Editing a nanobody against a Pseudomonas HNH endonuclease family protein

The target is an HNH endonuclease family protein from an unclassified Pseudomonas, or possibly one domain of it: MEHIAPSTEPAARPHGYGTYDETFKGEYLNCLGNYLLLSKPHNCAVGNIPFSEKLATYKHTFQQREIATFVSAGGLWDRDAIQVRHDKIVAALMAEL

The starting nanobody, numbered sequentially along its chain, is: QVQLVESGGGLVQAGGSLRLSCAASGFTHIIVNMAWYRQAPGKEREWVAAINLIYDLIRYADSVKGRFTISRDNAKNTVYLQMNSLKPEDTAVYYCNVITLLDDPTLRNYWGQGTQVTVSA

However plausible they seem, the structures and binding effects described here are computed predictions, not measurements.

The first variant, N52V/D103S/L107W, is predicted to be a far worse binder than the starting design, which serves as the running best until a variant improves on it. Before the edits, Asn52 in CDR2 hydrogen-bonds to the backbone of target Thr69. In CDR3, Leu107 rests against target Leu55, Val71 and Gly75, while Asp103 has no lasting contact. The variant cannot be placed reliably on the target. Valine's inability to make that side-chain bond and tryptophan's bulk are both possible causes, but no single edit can be blamed.

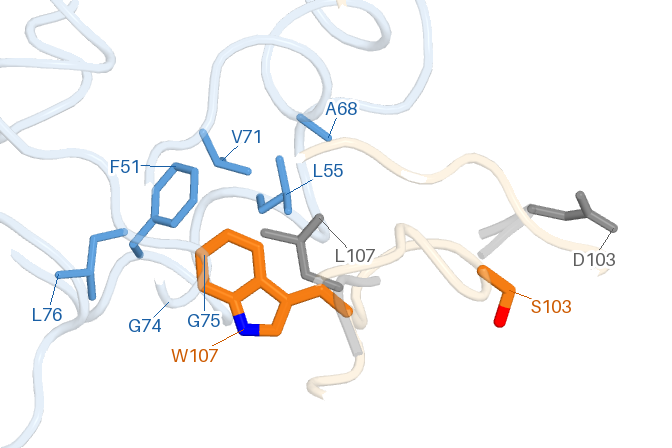
L107W and D103S are laid onto the earlier pose near target Leu55, Val71 and Gly75, with old side chains gray, new ones orange and target residues blue. Only one of the repeated predictions is pictured each time, with dashes for its possible hydrogen bonds; the text counts only contacts that most of the models share.

The interaction made by the L101F variant is predicted to lose strength against the running best. Leu101 in CDR3 lies against Ala68 on a target helix, and phenylalanine does too. The contacts therefore do not explain the loss, though a rigid ring may fit less comfortably than leucine.

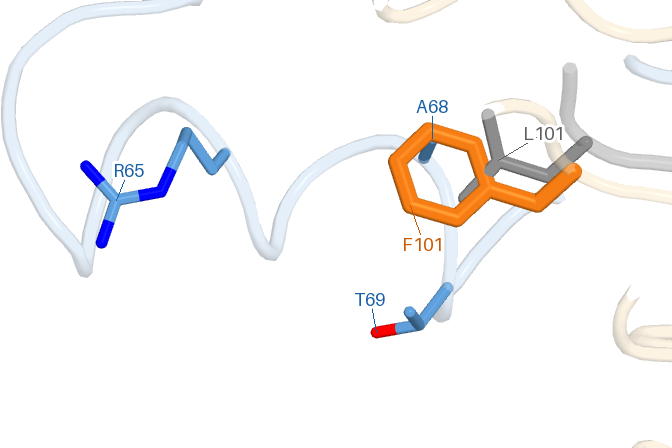
L101F is shown with target Arg65, Ala68 and Thr69.

For L57M/R59M/L101I, the prediction is a large regression from the running best. The original binder residues all meet helical parts of the target: Leu57 touches Val84, Arg59 forms a salt bridge with Asp80, and Leu101 touches Ala68. No dependable bound structure emerges after the edits. Neutral methionine cannot keep the salt bridge, which is a likely cost, but the other two edits may contribute.

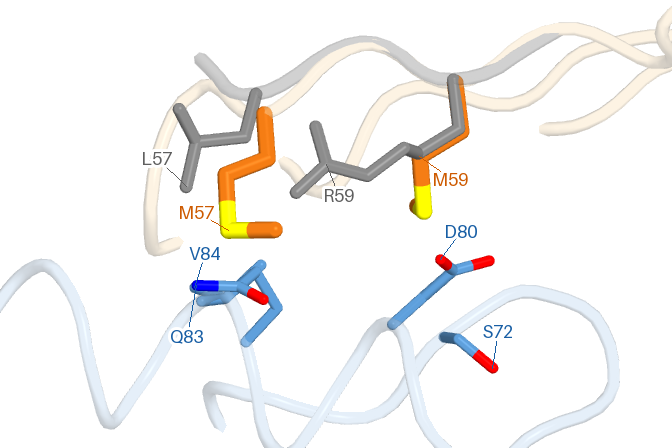
R59M and L57M are laid onto the earlier pose near target Asp80, Gln83 and Val84.

Against this target, the A35L variant is expected to bind far worse than the running best. Ala35 in CDR1 only grazes target Ala73, and with leucine the binder's placement becomes uncertain. A light contact need not mean spare room, and this position may have space only for a small side chain.

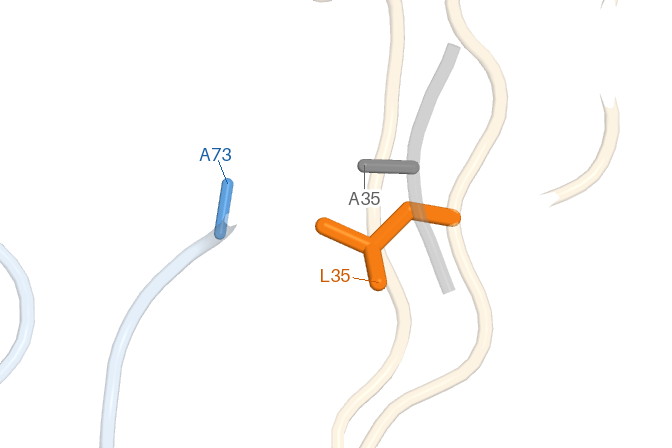
A35L is shown with target Ala73.

With Y55F, the modelled interaction loses strength against the running best. Tyr55 in CDR2 hydrogen-bonds to target Thr69 and nestles among Thr69, Phe70, Val84 and Lys88. The phenylalanine variant has no trustworthy bound arrangement. Since the edit removes only the hydroxyl, that group and its hydrogen bond probably help to seat the ring.

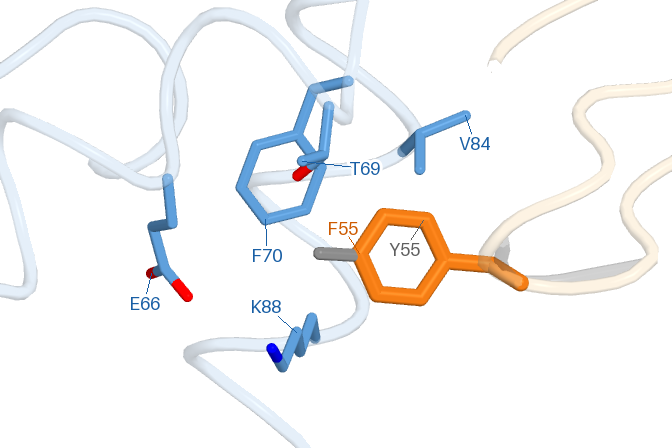
Y55F is shown with target Glu66, Thr69, Phe70, Val84 and Lys88.

L57V is a predicted improvement on the running best and is carried forward. Both leucine and valine at this CDR2 position make a hydrophobic contact with target Val84. The shorter, less flexible valine may settle against the helix more easily, although the unchanged partner leaves the reason open.

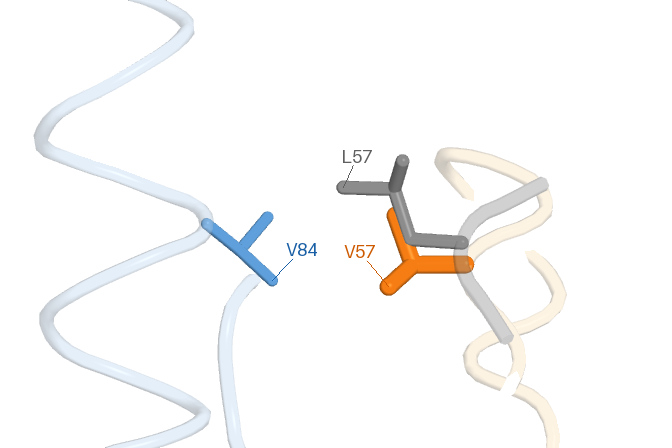
L57V is shown with target Val84.

The N109Q variant is computed to be a better binder than the running best, so this edit joins L57V. At this CDR3 position, asparagine and glutamine both merely brush Gly74 in a target loop. Glutamine carries the same amide one carbon farther out, which might ease its approach to the backbone, but no new contact accounts for the gain.

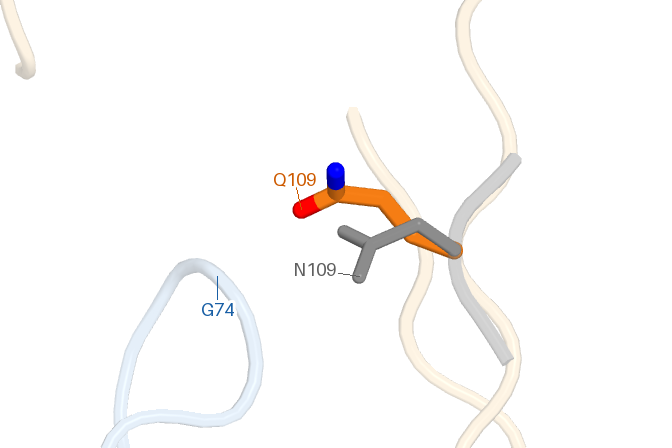
N109Q is shown with target Gly74.

The interaction made by the I99D variant is predicted to lose a great deal of strength against the running best. Ile99 in CDR3 covers target Gly74 and Gly75, whereas the aspartate variant finds no convincing position on the target. Burying a charge is costly unless polar partners replace the surrounding water, and in this setting the aspartate may fail to reach any.

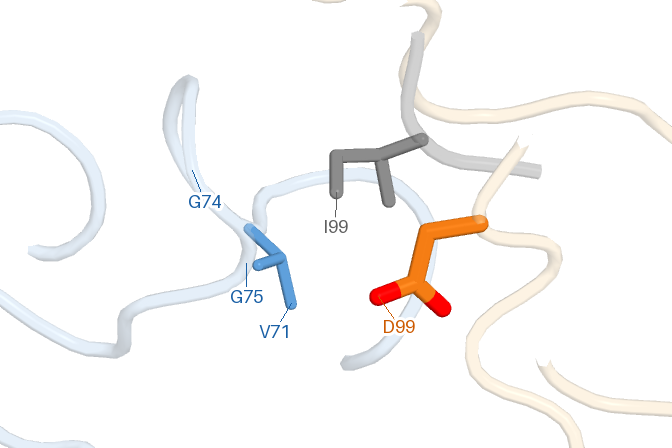
I99D is shown with target Val71, Gly74 and Gly75.

For I99D/T100V/L107I, the prediction is an improvement on the running best, and all three CDR3 edits are kept. Where Ile99 simply lay against target Gly74 and Gly75, Asp99 hydrogen-bonds to the backbone of both and still touches Gly74. Glycine leaves its backbone accessible, which suits a short polar partner. Binder position 100 has no persistent contact before or after, and Ile107 keeps leucine's contacts with target Val71 and Gly75 but gives up Leu55.

The rest of the binder adjusts. Asn33 gains a hydrogen bond to the backbone of target Ser72 and a contact with Ala73, and Pro105 meets target Ala56. Binder Tyr37 and Asn52 lose their bonds to the backbone of target Gly74 and Val71, respectively. Because I99D alone fares so poorly, one or both companion edits probably help the loop accommodate it, though their shares cannot be separated.

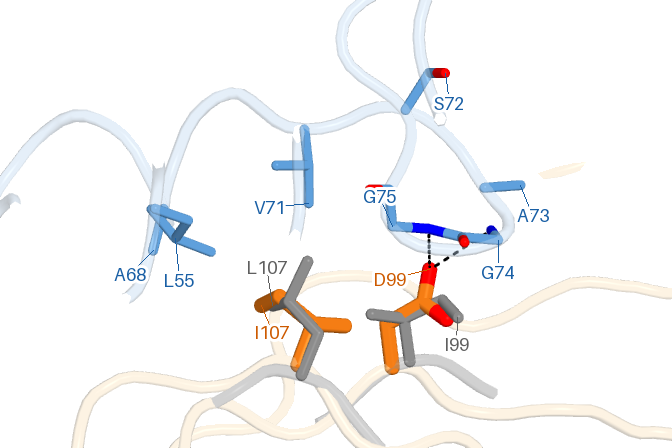
L107I and I99D are shown with target Leu55, Ala68 and the stretch from Val71 to Gly75.

The Q109F variant is expected to be about as good a binder as the running best. In the current design, Gln109 touches target Gly74 and hydrogen-bonds to its backbone. Phenylalanine drops that bond and lies across Gly74 and Gly75, while binder Ile107 loses target Val71 and Gly75. The gains and losses may cancel, and Gln109 stays.

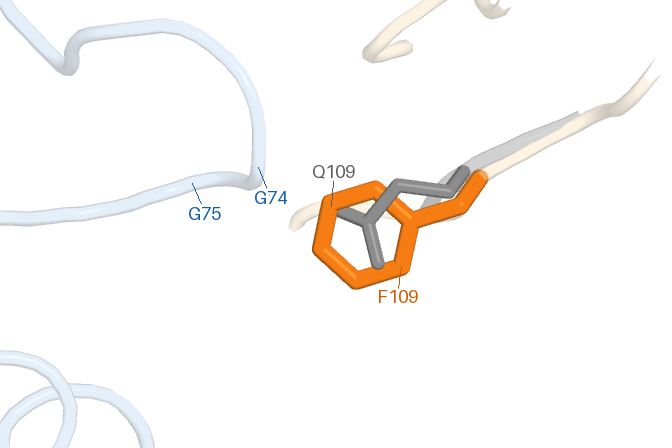
Q109F is shown with target Gly74 and Gly75.

With D99L, the computed interaction loses strength against the running best. Leucine touches target Ala73 and Gly74 but cannot reproduce aspartate's hydrogen bonds to the Gly74 and Gly75 backbone. Binder Asn33 also loses its bonds to target Val71 and Ser72 and its contact with Ala73. This suggests that, with Val100 and Ile107 present, Asp99 supports a wider polar network along the target loop.

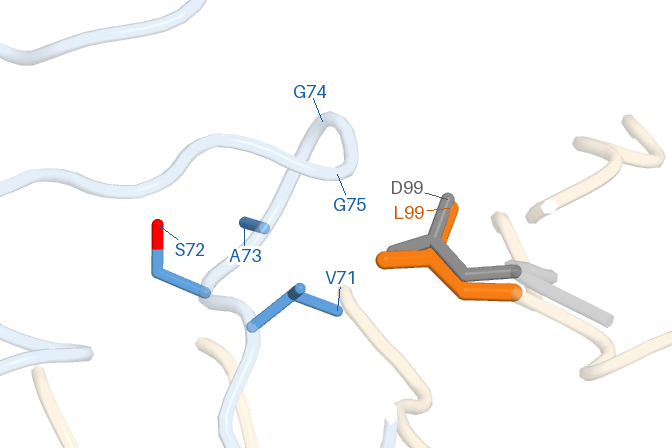
D99L is shown with the target loop from Val71 to Gly75.

Q109L brings essentially no predicted change from the running best and is not adopted. Leucine keeps the contact with target Gly74 without glutamine's backbone hydrogen bond. Taken with Q109F, this suggests that the bond adds little net benefit, perhaps because water can satisfy the same groups.

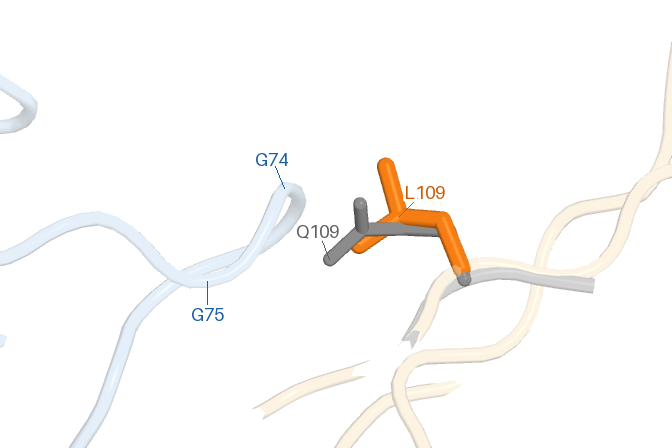
Q109L is shown with target Gly74 and Gly75.

The I107V variant is modelled as binding about as well as the running best. Valine is one carbon smaller than isoleucine, shares its branching near the backbone, and still reaches target Val71 and Gly75. The extra carbon appears dispensable, but with no gain the binder keeps Ile107.

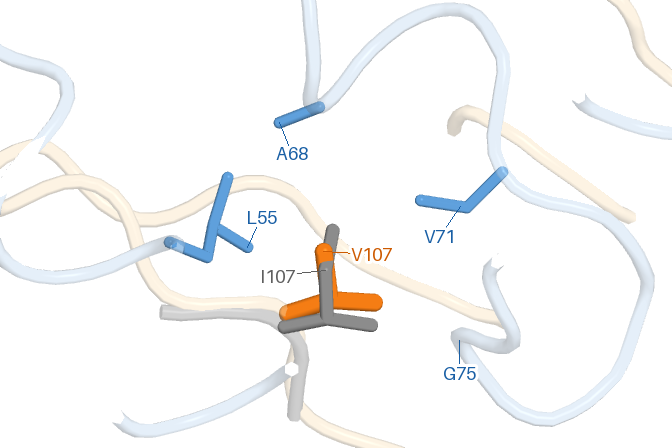
I107V is shown with target Leu55, Ala68, Val71 and Gly75.

The interaction made by the I107R variant is predicted to be weaker than that of the running best. Arginine gives up isoleucine's contacts with target Val71 and Gly75 and finds no stable partner. Binder Asp99 and Gln109 also lose their hydrogen bonds to target Gly74. New contacts from binder Leu101, Pro105 and Arg108 to target Thr69, Ser52 and Ala68, respectively, do not compensate. A long, charged side chain probably suits this nonpolar patch poorly and shifts CDR3.

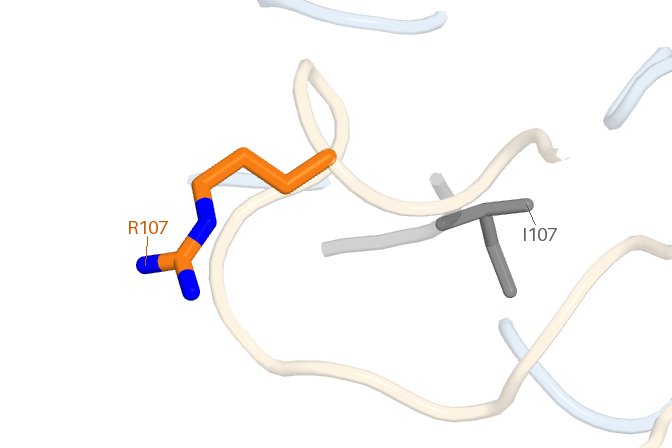
I107R is shown with the old binder laid onto the new pose and no target residues drawn.

For Y55G, the prediction is a large regression from the running best. Glycine retains none of tyrosine's contacts with target Thr69, Phe70, Val84 and Lys88, and binder Asn52 and Ile54 lose their hold on Thr69 as well. The loss exceeds that of Y55F, suggesting that the ring matters in its own right and steadies the neighbouring part of CDR2.

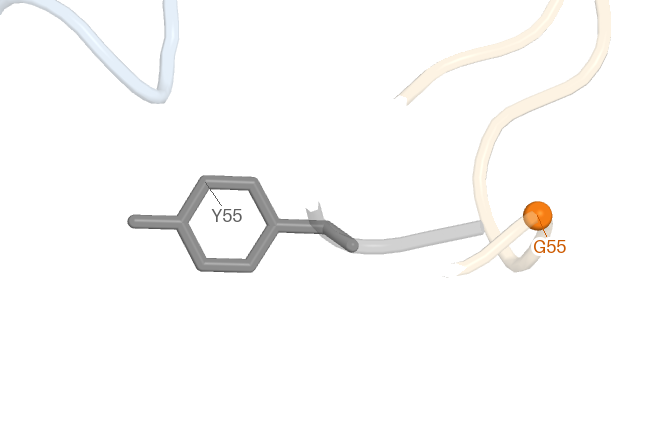
Y55G is shown with the old binder laid onto the new pose and no target residues drawn.

Against this target, the N33V variant is expected to be roughly as good a binder as the running best. Asn33 in CDR1 hydrogen-bonds to the backbone of target Val71 and Ser72 and touches Ala73, while valine simply rests against those residues. Binder Asn52 regains its bond to target Val71, and binder Ile107 loses contact with that residue. The exchanges seem to balance, and Asn33 is retained.

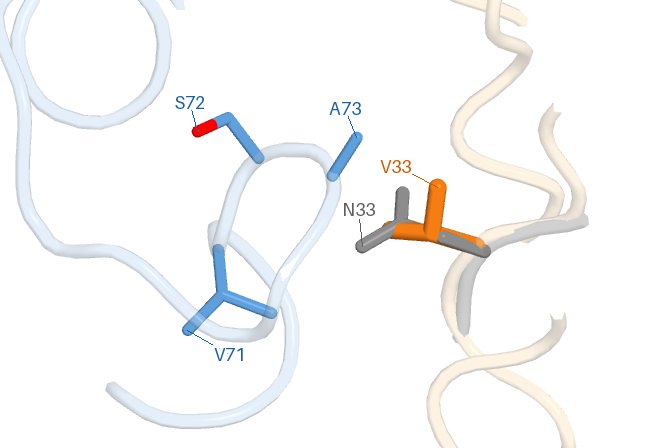
N33V is shown with target Val71, Ser72 and Ala73.

With R59K, the modelled interaction keeps about the strength of the running best. Lysine at this CDR2 position preserves both arginine's contact and its salt bridge with target Asp80. The positive charge thus appears to matter more than the group that carries it. The binder keeps Arg59.

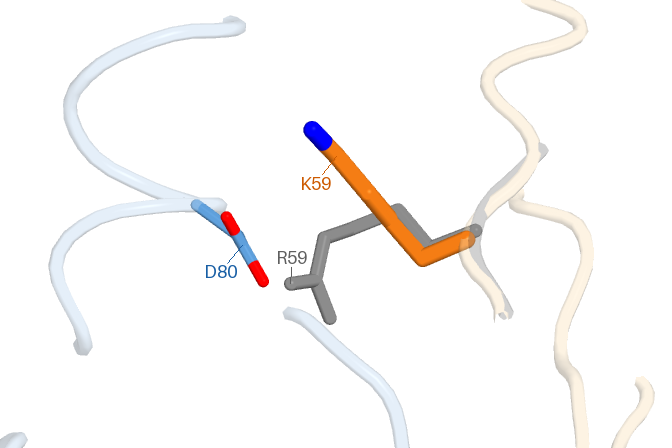
R59K is shown with target Asp80.

Y55N/R59Y/I107T is computed to be a large regression from the running best. Binder Asn55 only skims target Thr69, Phe70 and Val84, where tyrosine sat snugly. Tyr59 touches target Asp80 without arginine's salt bridge. Thr107 has only faint contact with target Leu55 and with isoleucine's partners Val71 and Gly75, and binder Gln109 loses its bond to target Gly74. Several parts of the interface loosen together, so the cost of each edit is unknown.

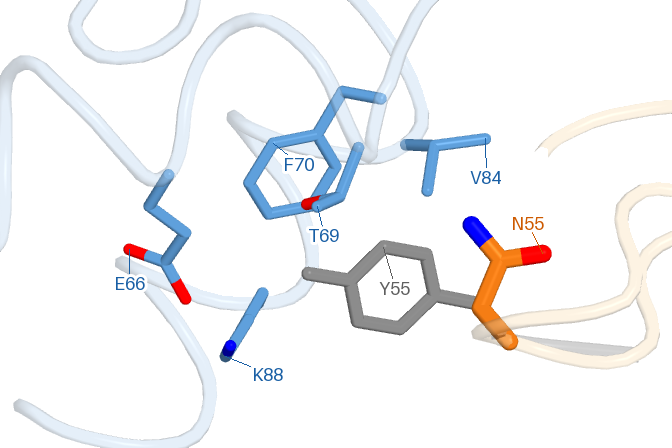
Y55N is shown with target Glu66, Thr69, Phe70, Val84 and Lys88.

The P105D variant is predicted to be a worse binder than the running best. Pro105 in CDR3 sits against target Ala56. Aspartate instead forms a salt bridge with target Arg65, while binder Ile107 loses target Gly75. Proline restricts the backbone, and the loop shape it maintains may be worth more than the new charge pair.

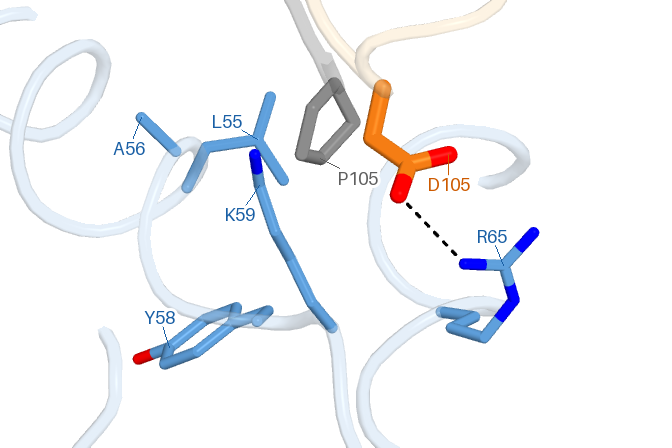
P105D is shown with target Leu55, Ala56, Tyr58, Lys59 and Arg65.

The best design overall carries L57V/I99D/T100V/L107I/N109Q. Its interface is modelled with confidence, and it is predicted to bind far better than the starting nanobody. Its sequence is: QVQLVESGGGLVQAGGSLRLSCAASGFTHIIVNMAWYRQAPGKEREWVAAINLIYDVIRYADSVKGRFTISRDNAKNTVYLQMNSLKPEDTAVYYCNVDVLLDDPTIRQYWGQGTQVTVSA

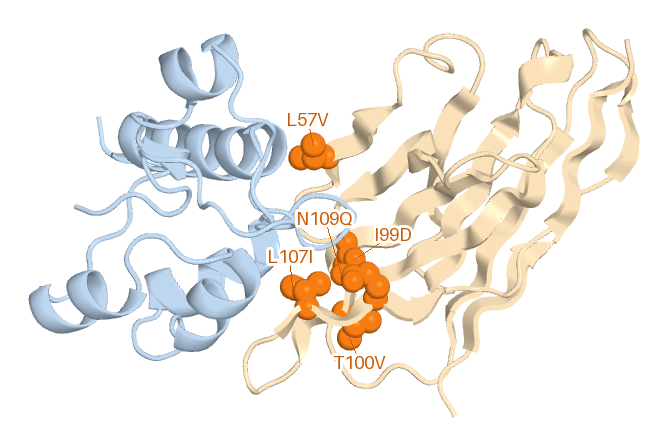
The whole final complex is shown with the target pale blue, the binder pale orange and the side chains that differ from the start as orange spheres.

On the target's helices, the predictions favor a binder with tyrosine at position 55, its ring among target Thr69, Phe70, Val84 and Lys88 and its hydroxyl bonded to Thr69. Binder Val32, Asn52 and Ile54 gather around that same threonine. The predictions also favor valine over leucine at 57 against target Val84, arginine or lysine at 59 opposite target Asp80, leucine over phenylalanine at 101 against target Ala68, and proline over aspartate at 105 beside target Ala56.

Along the target loop from Val71 to Gly75, they favor hydrogen bonds to the backbone next to compact hydrophobic contacts. That means aspartate at binder position 99, seen to help only in the company of Val100 and Ile107, and a branched nonpolar residue such as isoleucine or valine at 107. Binder position 33 accepts asparagine or valine. At 109, glutamine is preferred to asparagine, and leucine or phenylalanine does about as well as glutamine.

The predictions argue against trimming binder Tyr55, enlarging Ala35 to leucine, placing arginine at 107 or introducing Asp99 by itself. Removing the positive charge at 59 and putting tryptophan at 107 also look risky, although both appear only alongside other edits.